The target is a lysozyme from Bacteroidales, with this sequence: MSTQENNQYSPTSGNQHISIRGIKLIKDFESLRLKAYRCPAGVWTIGYGHTAGVRPHDTIDELEAERLLVNDLIPIEELVIRECDSINQNQLDALVSFVFNVGISAFLRSTLLRCVKANPANPNIRNEFARWNKAKGVLLAGLIRRRRAEANLYFA

The starting design is a 65-residue helical minibinder: MTDKEKARIVVLALLLTGLGIDTDEQMEQMKKAIKELLLDSGNKKAYRYALRRADQVRREKKAEQ

This is the structural model for those sequences.
Amino acid sequence: MSTQENNQYSPTSGNQHISIRGIKLIKDFESLRLKAYRCPAGVWTIGYGHTAGVRPHDTIDELEAERLLVNDLIPIEELVIRECDSINQNQLDALVSFVFNVGISAFLRSTLLRCVKANPANPNIRNEFARWNKAKGVLLAGLIRRRRAEANLYFA
Amino acid sequence: MTDKEKARIVVLALLLTGLGIDTDEQMEQMKKAIKELLLDSGNKKAYRYALRRADQVRREKKAEQ
């Protein structure tokens, strides 16, 4: 018997993907590079932080950068939904943006995730976003702004 | 990657580059871009899904207003 497709579009299966609002939040805080470059860790990188299969001298256009970003977000979306099965679209968008920036391993060990799992409405979740404001031990104003924007989206 | 996933990614990427869906003229440009990316490259099934997806996004956006 062939599989029926209607269930994939039902409201009960909503919140499977980051919204365009959530992707625009990520893009506000990520630099776009259309030519391959080496990140500080020495990894060949292109677009909005994409690394898989990138070779020196690769070039892409803006549309391909968007395609790579959307595709790179899929495993993050799946992880957040798997860990947080009772969140709304804004909460999904904010958490996906957070994981994209801090990484899957850091998210899985975070107090933020534990708070969201216990009660996604807990107002202390704003503070749990805010704690993630350093890179290599250095407090960064850009990360403070990013965490605030993510927390604002989470509670919007 | 399924044809539905390809369609979603293409429509979303086009929206993210600034292509609109609010007016009939914008929708015609969206449909032209979808055709060039999917139908013209032999992805007929994904093309049909992308047209439906673009219509759905426009309807959902209007419902939010």

The site is a largely helical surface of the target. Its nonpolar part is formed by Ile20, Ile23, Leu63, Val70 and Ile74, among polar and charged residues that include His17, Lys24, Lys27, Glu62, Glu66, Arg67, Asn71 and Glu77. All structures and binding effects described here are predictions, and nothing has been measured.

The starting binder meets this surface mainly through its first helix. Binder Arg8 lies against target His17 and hydrogen-bonds to it. Further along, binder Ile9 rests on target Arg67 and Val70, while binder Leu12, Leu15 and Leu16 gather around target Ile20. Binder Ala13 sits against target Glu66 and Arg67. Target Leu63 is covered by binder Leu14 and Thr17, together with Leu37 from the second helix. Each trial is compared with its parent, the best design up to that point.

## Trial 1: Positions 8, 16 and 17

R8S+L16F+T17Y is strongly disfavored by the calculation. Serine is probably too short to reach target His17 as binder Arg8 does. The aromatic rings add bulk where binder Leu16 meets target Ile20, Ile23 and Glu66, and where binder Thr17 meets target Glu62 and Leu63. Lost reach and crowding are both plausible, but the variant cannot be placed reliably and the effects cannot be separated.

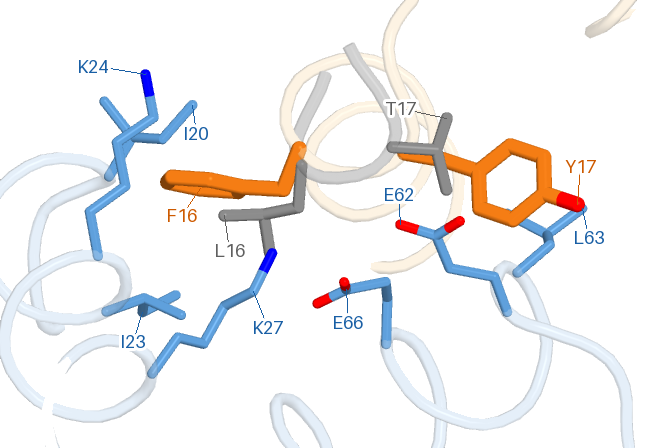
L16F and T17Y laid onto the parent's pose near target Ile20, Ile23, Glu62 and Leu63, with old side chains gray, new ones orange and target residues blue. Dashes in these pictures mark polar contacts in a single prediction; the text counts only contacts that most of the models share.

## Trial 2: Position 4

K4M is computed to be unfavorable. Binder Lys4, near the start of the first helix, has no consistent contact with the target, yet the binding position becomes uncertain with methionine there. The replacement removes a positive charge, but the contacts do not explain the result.

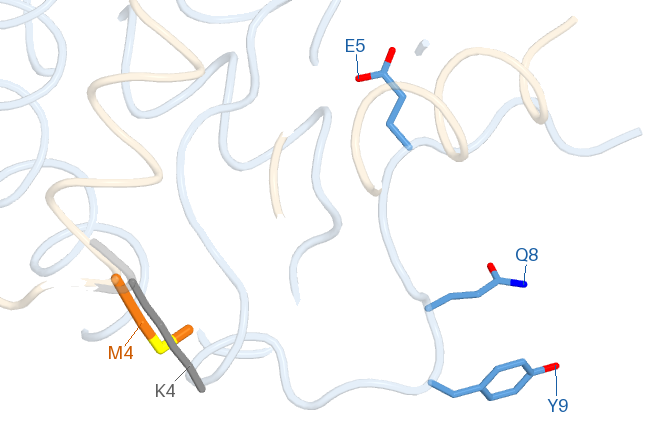
K4M, shown with target Glu5, Gln8 and Tyr9.

## Trial 3: Positions 8, 14 and 16

R8K+L14E+L16D is much less likely to bind, by the model. Binder Leu14 covers target Leu63 in the parent, and binder Leu16 lies on target Ile20, Ile23 and Glu66. Carboxylates would be costly to bury there, and the aspartate could repel Glu66. Lysine also alters the group offered to target His17. No dependable complex emerges, and any of the replacements could contribute.

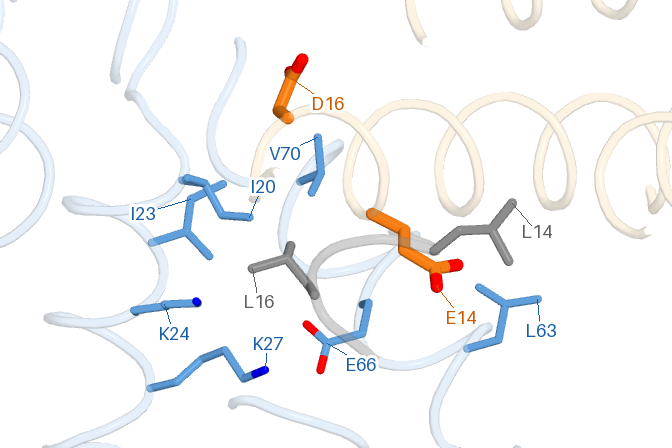
L16D and L14E overlaid on the parent's pose, with target Ile20, Ile23, Leu63 and Glu66.

## Trial 4: Positions 4, 8 and 14

The calculation strongly disfavors K4H+R8V+L14R. Histidine replaces a lysine with no regular partner, valine cannot supply binder Arg8's hydrogen bond to target His17, and arginine brings a charge to where binder Leu14 meets target Leu63. With the variant's placement unresolved, these remain possible causes only.

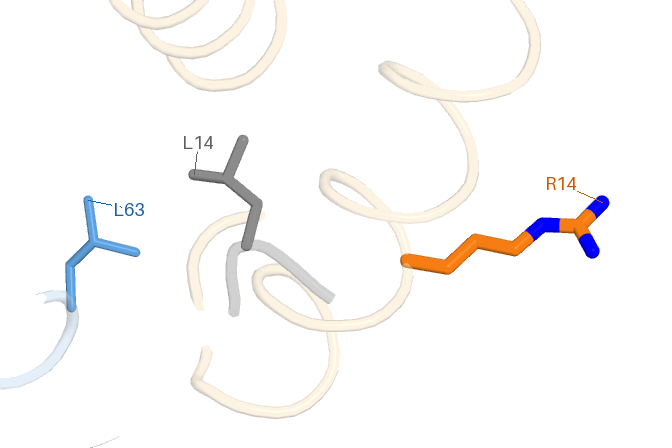
L14R laid onto the parent's pose beside target Leu63.

## Trial 5: Position 8

R8E is computed to be highly unfavorable. Binder Arg8 offers target His17 both a surface to rest against and a hydrogen bond. Glutamate is shorter, oppositely charged and unable to donate that bond, and the model finds no convincing arrangement for it. Charge, reach or both appear to matter here.

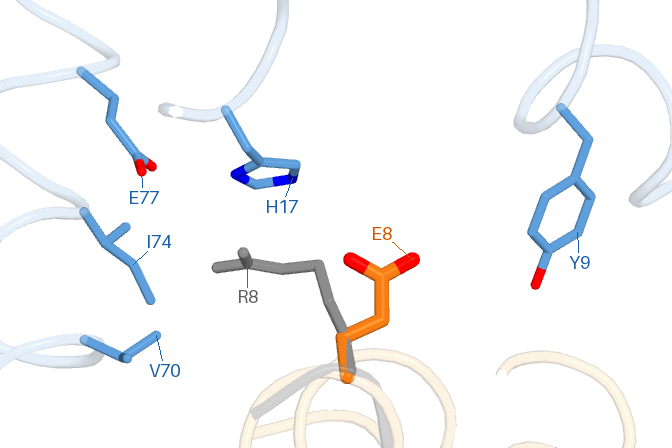
R8E overlaid on the parent's pose, with target His17, Ile74 and Glu77.

## Trial 6: Position 14

L14D makes the design far less likely to bind, by the model. The parent pairs binder Leu14 with target Leu63, whereas the variant has no reliable placement. A short, charged side chain that prefers water is probably a poor cover for that leucine. The starting design remains the parent.

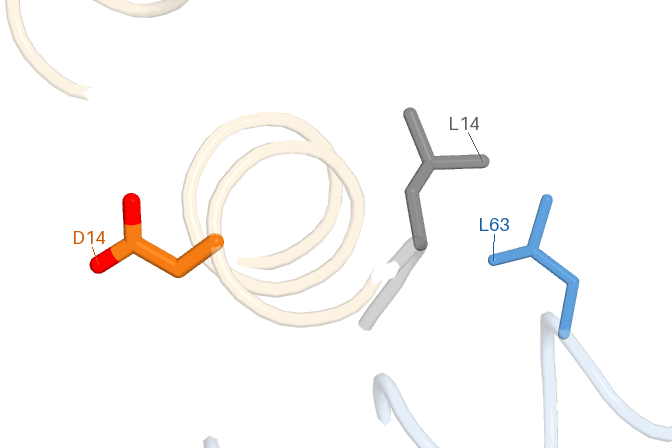
L14D laid onto the parent's pose next to target Leu63.

## Trial 7: Position 5

E5D is strongly favored by the calculation and becomes the parent. The replacement keeps the negative charge and shortens the side chain by one methylene, early in the first helix. Neither residue contacts the target consistently in this comparison, but the interface shifts elsewhere. Binder Arg8 exchanges its hydrogen bond to target His17 for one to the backbone of target Ile18, and binder Leu12 loses contact with target Ile20 and Ile23. The helix may be seated somewhat better, although that is an inference from indirect changes.

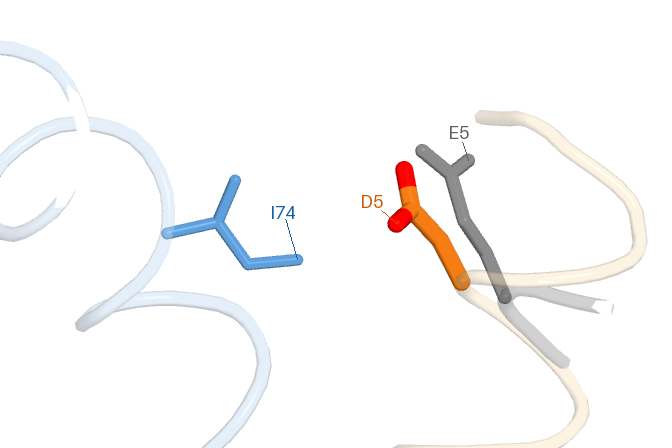
E5D, shown with target Ile74.

## Trial 8: Position 8

R8K is strongly disfavored by the calculation. In the new parent, binder Arg8 rests on target His17, bonds to the Ile18 backbone and forms a salt bridge with target Glu77. Lysine preserves the charge, yet the model no longer settles on a complex. Arginine's longer reach and flat guanidinium group, which donates hydrogen bonds in several directions, probably let it engage these partners together.

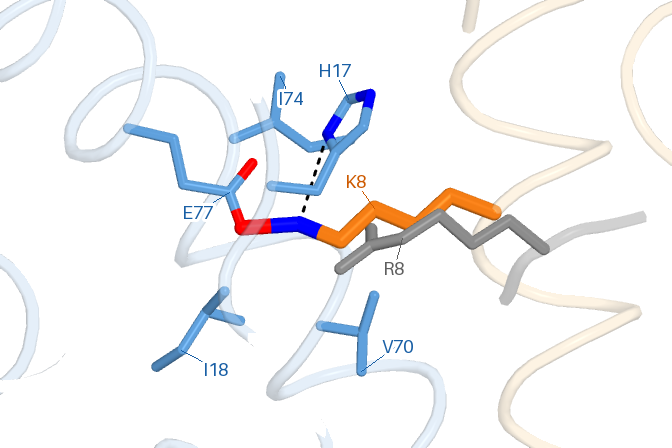
R8K among target His17, Ile18 and Glu77.

## Trial 9: Position 9

I9A is less likely to bind, by the model. Binder Ile9 spans target Arg67, Val70, Asn71 and Ile74, while alanine reaches only Val70. Binder Met1 picks up a contact with target Asn71, apparently without making up the difference. The likely cost is the nonpolar surface that isoleucine buries.

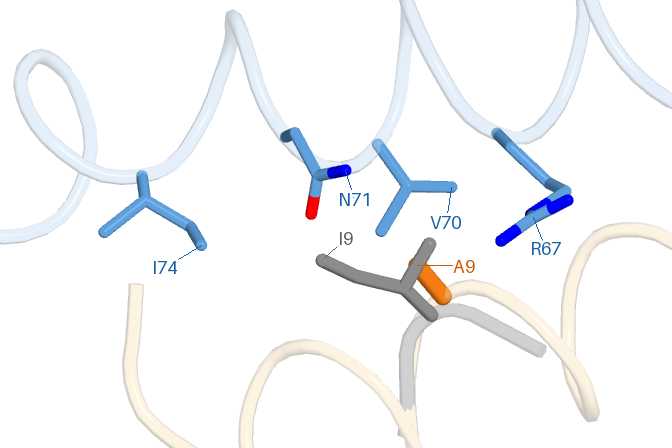
I9A facing target Arg67, Val70, Asn71 and Ile74.

## Trial 10: Positions 8, 9 and 16

R8V+I9K+L16V is computed to be very unfavorable. It removes the polar group of binder Arg8, puts a positive charge beside target Arg67, and shortens binder Leu16, which in this parent reaches target Ile20, Ile23, Lys24 and Glu66. Each change could hurt, and the predicted complex is too uncertain to show what contacts survive.

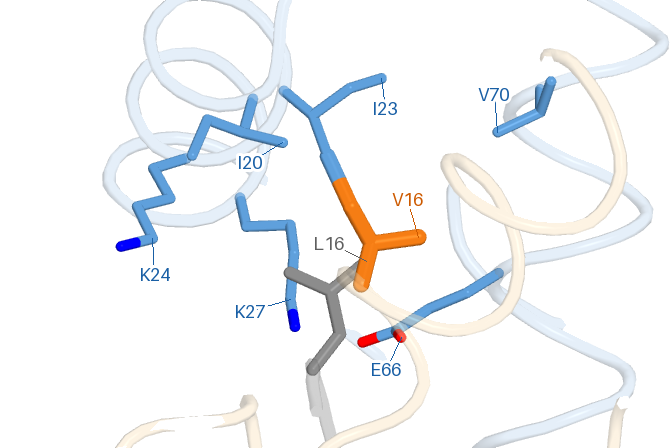
L16V, shown with target Ile20, Ile23, Lys24 and Glu66.

## Trial 11: Positions 8, 10 and 13

R8L+V10D+A13T is much less likely to bind, by the model. Leucine cannot reproduce binder Arg8's bonds to target Ile18 and Glu77. Binder Val10 only grazes target Arg67, so an aspartate there has no assured partner. Threonine adds a branch where binder Ala13 fits against target Glu66 and Arg67, possibly crowding them. There is no trustworthy new arrangement, and no single cause can be assigned.

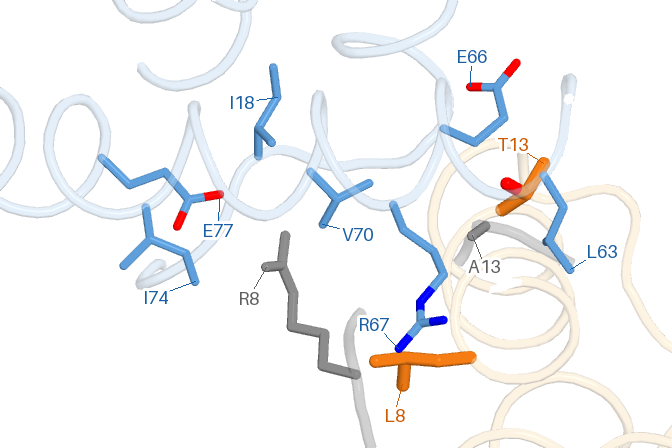
R8L and A13T overlaid on the parent's pose, with target Ile18, Glu66, Arg67 and Glu77.

## Trial 12: Position 10

The calculation strongly disfavors V10Y. Although binder Val10 has only marginal contact with target Arg67, tyrosine leaves the binder without a well-defined position. The large ring may crowd the interface or disturb the binder's own fold, but the contacts do not establish either.

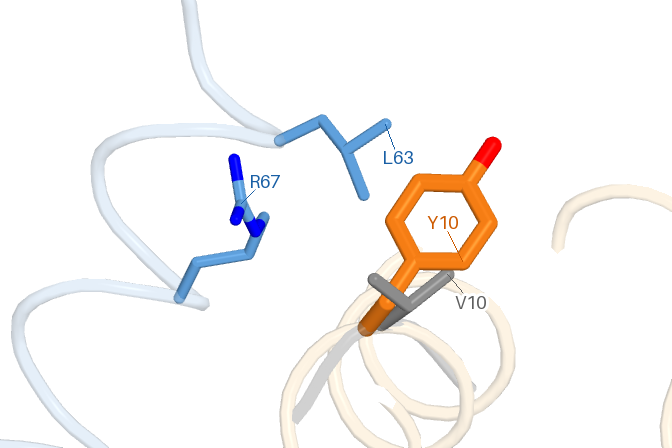
V10Y near target Leu63 and Arg67.

## Trial 13: Position 14

L14I is computed to be unfavorable. Isoleucine still touches target Leu63, but binder Arg8 returns its hydrogen bond from the target Ile18 backbone to His17. Binder Leu12 regains target Ile20 and Ile23, while binder Leu15 loses Ile20. This largely reverses the shift seen with E5D, suggesting that side-chain branching at position 14 affects how the whole helix sits.

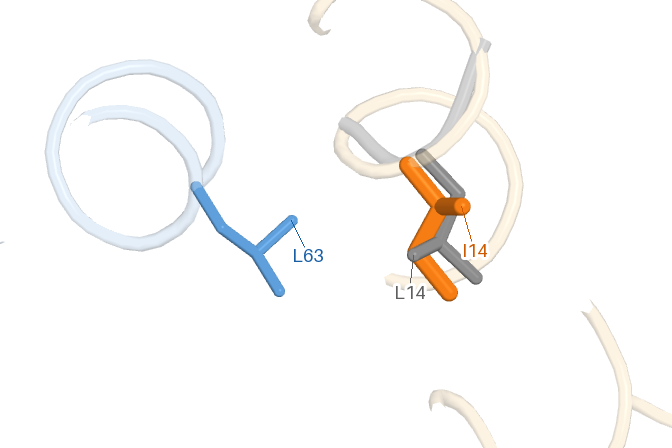
L14I beside target Leu63.

## Trial 14: Position 16

With L16M, the design is far less likely to bind, by the model. Binder Leu16 nestles among target Ile20, Ile23, Lys24 and Glu66, and its backbone hydrogen-bonds to target Lys27. Methionine is also nonpolar, but it is unbranched and more flexible, and it yields no reliable complex. This spot appears to need leucine's shape as well as its hydrophobicity.

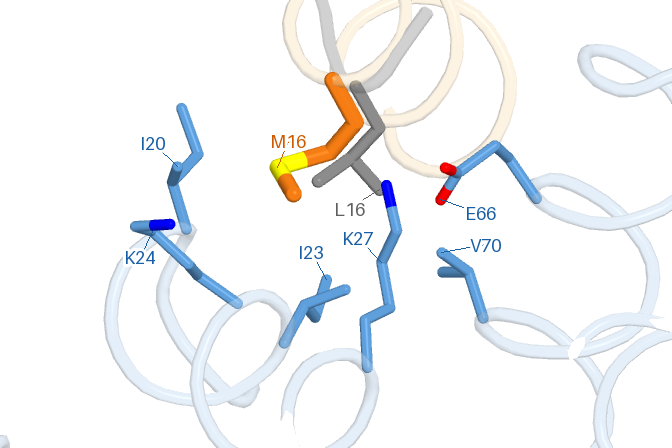
L16M among target Ile20, Ile23, Lys24, Lys27 and Glu66.

## Trial 15: Position 9

I9Q is heavily disfavored by the calculation. Glutamine brings a polar amide to where binder Ile9 covers target Val70 and Ile74, and the binding position becomes unclear. Since alanine costs less here, burying a polar group is probably worse than leaving the patch partly uncovered.

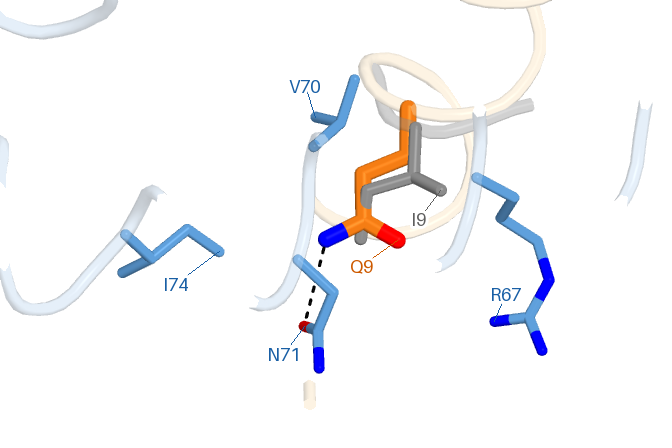
I9Q, shown with target Arg67, Val70, Asn71 and Ile74.

## Trial 16: Position 36

E36A is computed to be about neutral and is not carried forward. Neither glutamate nor alanine at this second-helix position holds a contact with the target, which fits the small consequence of removing the charge.

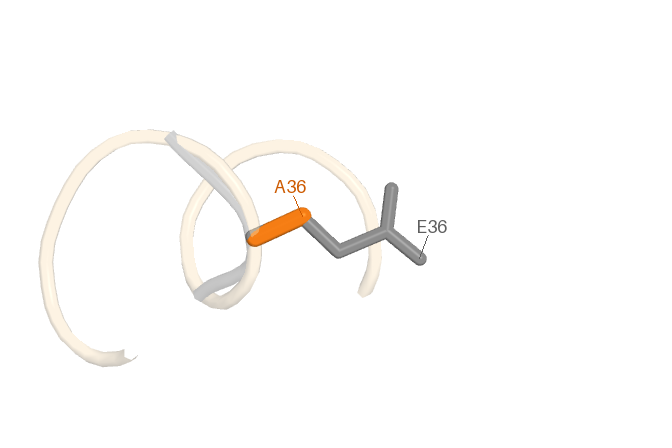
E36A, with no target residue close enough to be drawn.

## Trial 17: Position 53

R53Y is favored by the calculation and joins E5D in the parent. It exchanges a positive side chain for an aromatic one in the binder's third helix. Neither has a persistent target partner, so the contacts do not explain the gain. An effect on the binder's own packing or charge is possible.

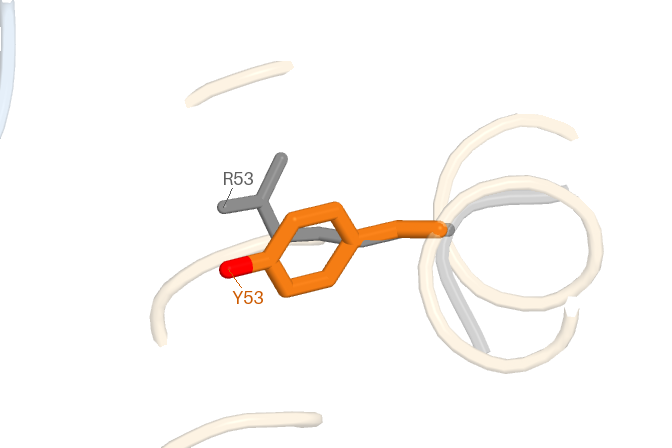
R53Y, with no target residue near enough to appear.

## Trial 18: Positions 17, 37 and 41

T17I+L37E+S41K is more likely to bind, by the model, and all three replacements are kept. Binder Ile17 touches target Glu62 and Leu63 as threonine did, and may offer Leu63 a better nonpolar surface. In the second helix, binder Glu37 retains leucine's contact with target Leu63, perhaps through its methylene groups. Binder Lys41, like the serine before it, has no regular target contact, though its spacing from Glu37 could allow a helix-stabilizing salt bridge. The gain belongs to the combination, since none is tested alone.

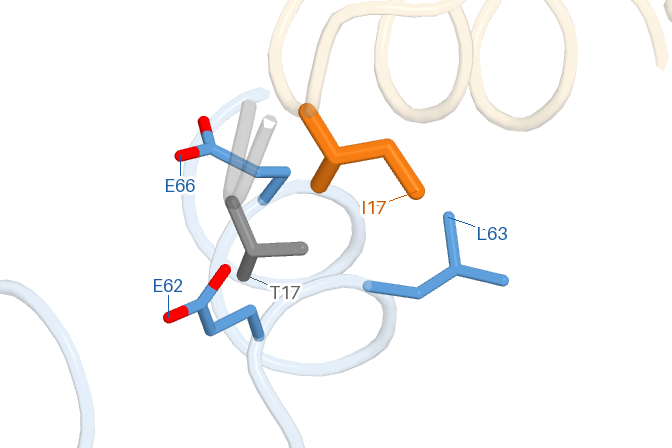
T17I next to target Glu62, Leu63 and Glu66.

## Trial 19: Position 57

V57L is neither favored nor disfavored by the calculation, so the parent stays. This third-helix position makes no lasting target contact with either side chain. Binder Lys4 and Tyr53 both come to rest on target Tyr9, but the added contacts bring no clear predicted benefit.

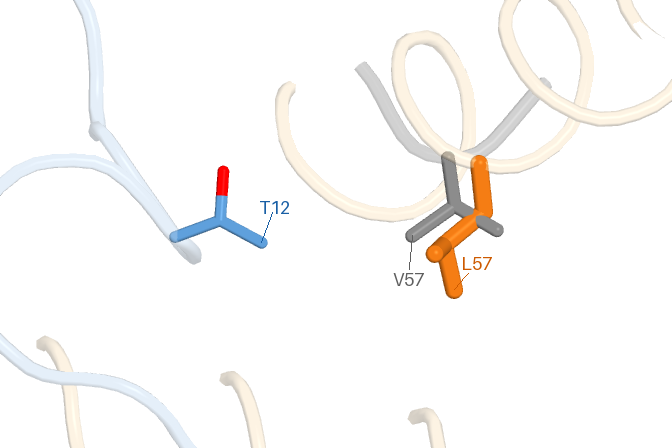
V57L, shown with target Thr12.

## The resulting design

The best design overall comes from trial 18 and carries E5D+T17I+L37E+S41K+R53Y: MTDKDKARIVVLALLLIGLGIDTDEQMEQMKKAIKEELLDKGNKKAYRYALRYADQVRREKKAEQ

The calculation strongly favors it over the start, and its interface is predicted with confidence. In this complex, binder Asp5 touches target Ile74, and binder Arg8 hydrogen-bonds to both target His17 and the Ile18 backbone while keeping its salt bridge with Glu77.

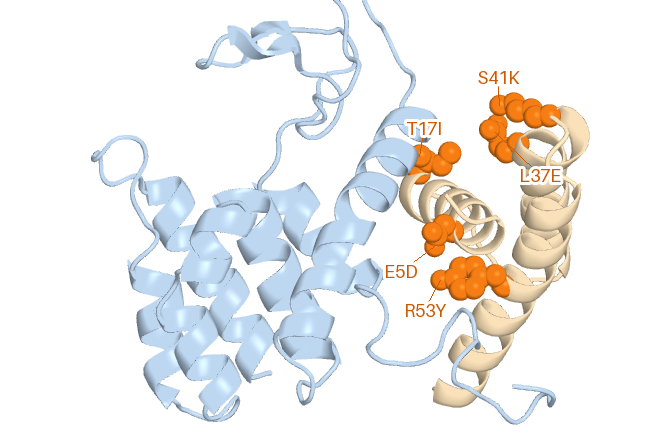
The whole final complex, with the target pale blue, the binder pale orange and side chains that differ from the start as orange spheres.

## What the target wants from a binder

The predictions favor a mostly nonpolar helix face anchored by arginine at binder position 8, where it engages target His17, Ile18 and Glu77. Even lysine is a poor substitute. Along that face they favor isoleucine at position 9 over target Val70 and Ile74, leucine at 14 against target Leu63, and leucine at 16 against target Ile20 and Ile23. Binder Leu12, Ala13 and Leu15 complete the surface, although none is tested individually.

Around this core, the predictions strongly prefer aspartate to glutamate at binder position 5. They also favor Tyr53, and Ile17, Glu37 and Lys41 as a set. Positions with little direct contact can therefore matter, though the replacements at 36 and 57 make little difference.

The changes to avoid, by the model, are replacing binder Arg8, putting polar or charged groups at 9 or 14, shrinking Ile9, and introducing tyrosine at 10 or methionine at 4. Even L14I and L16M are disfavored, so the predictions favor preserving the shape of these leucines as well as their nonpolar character.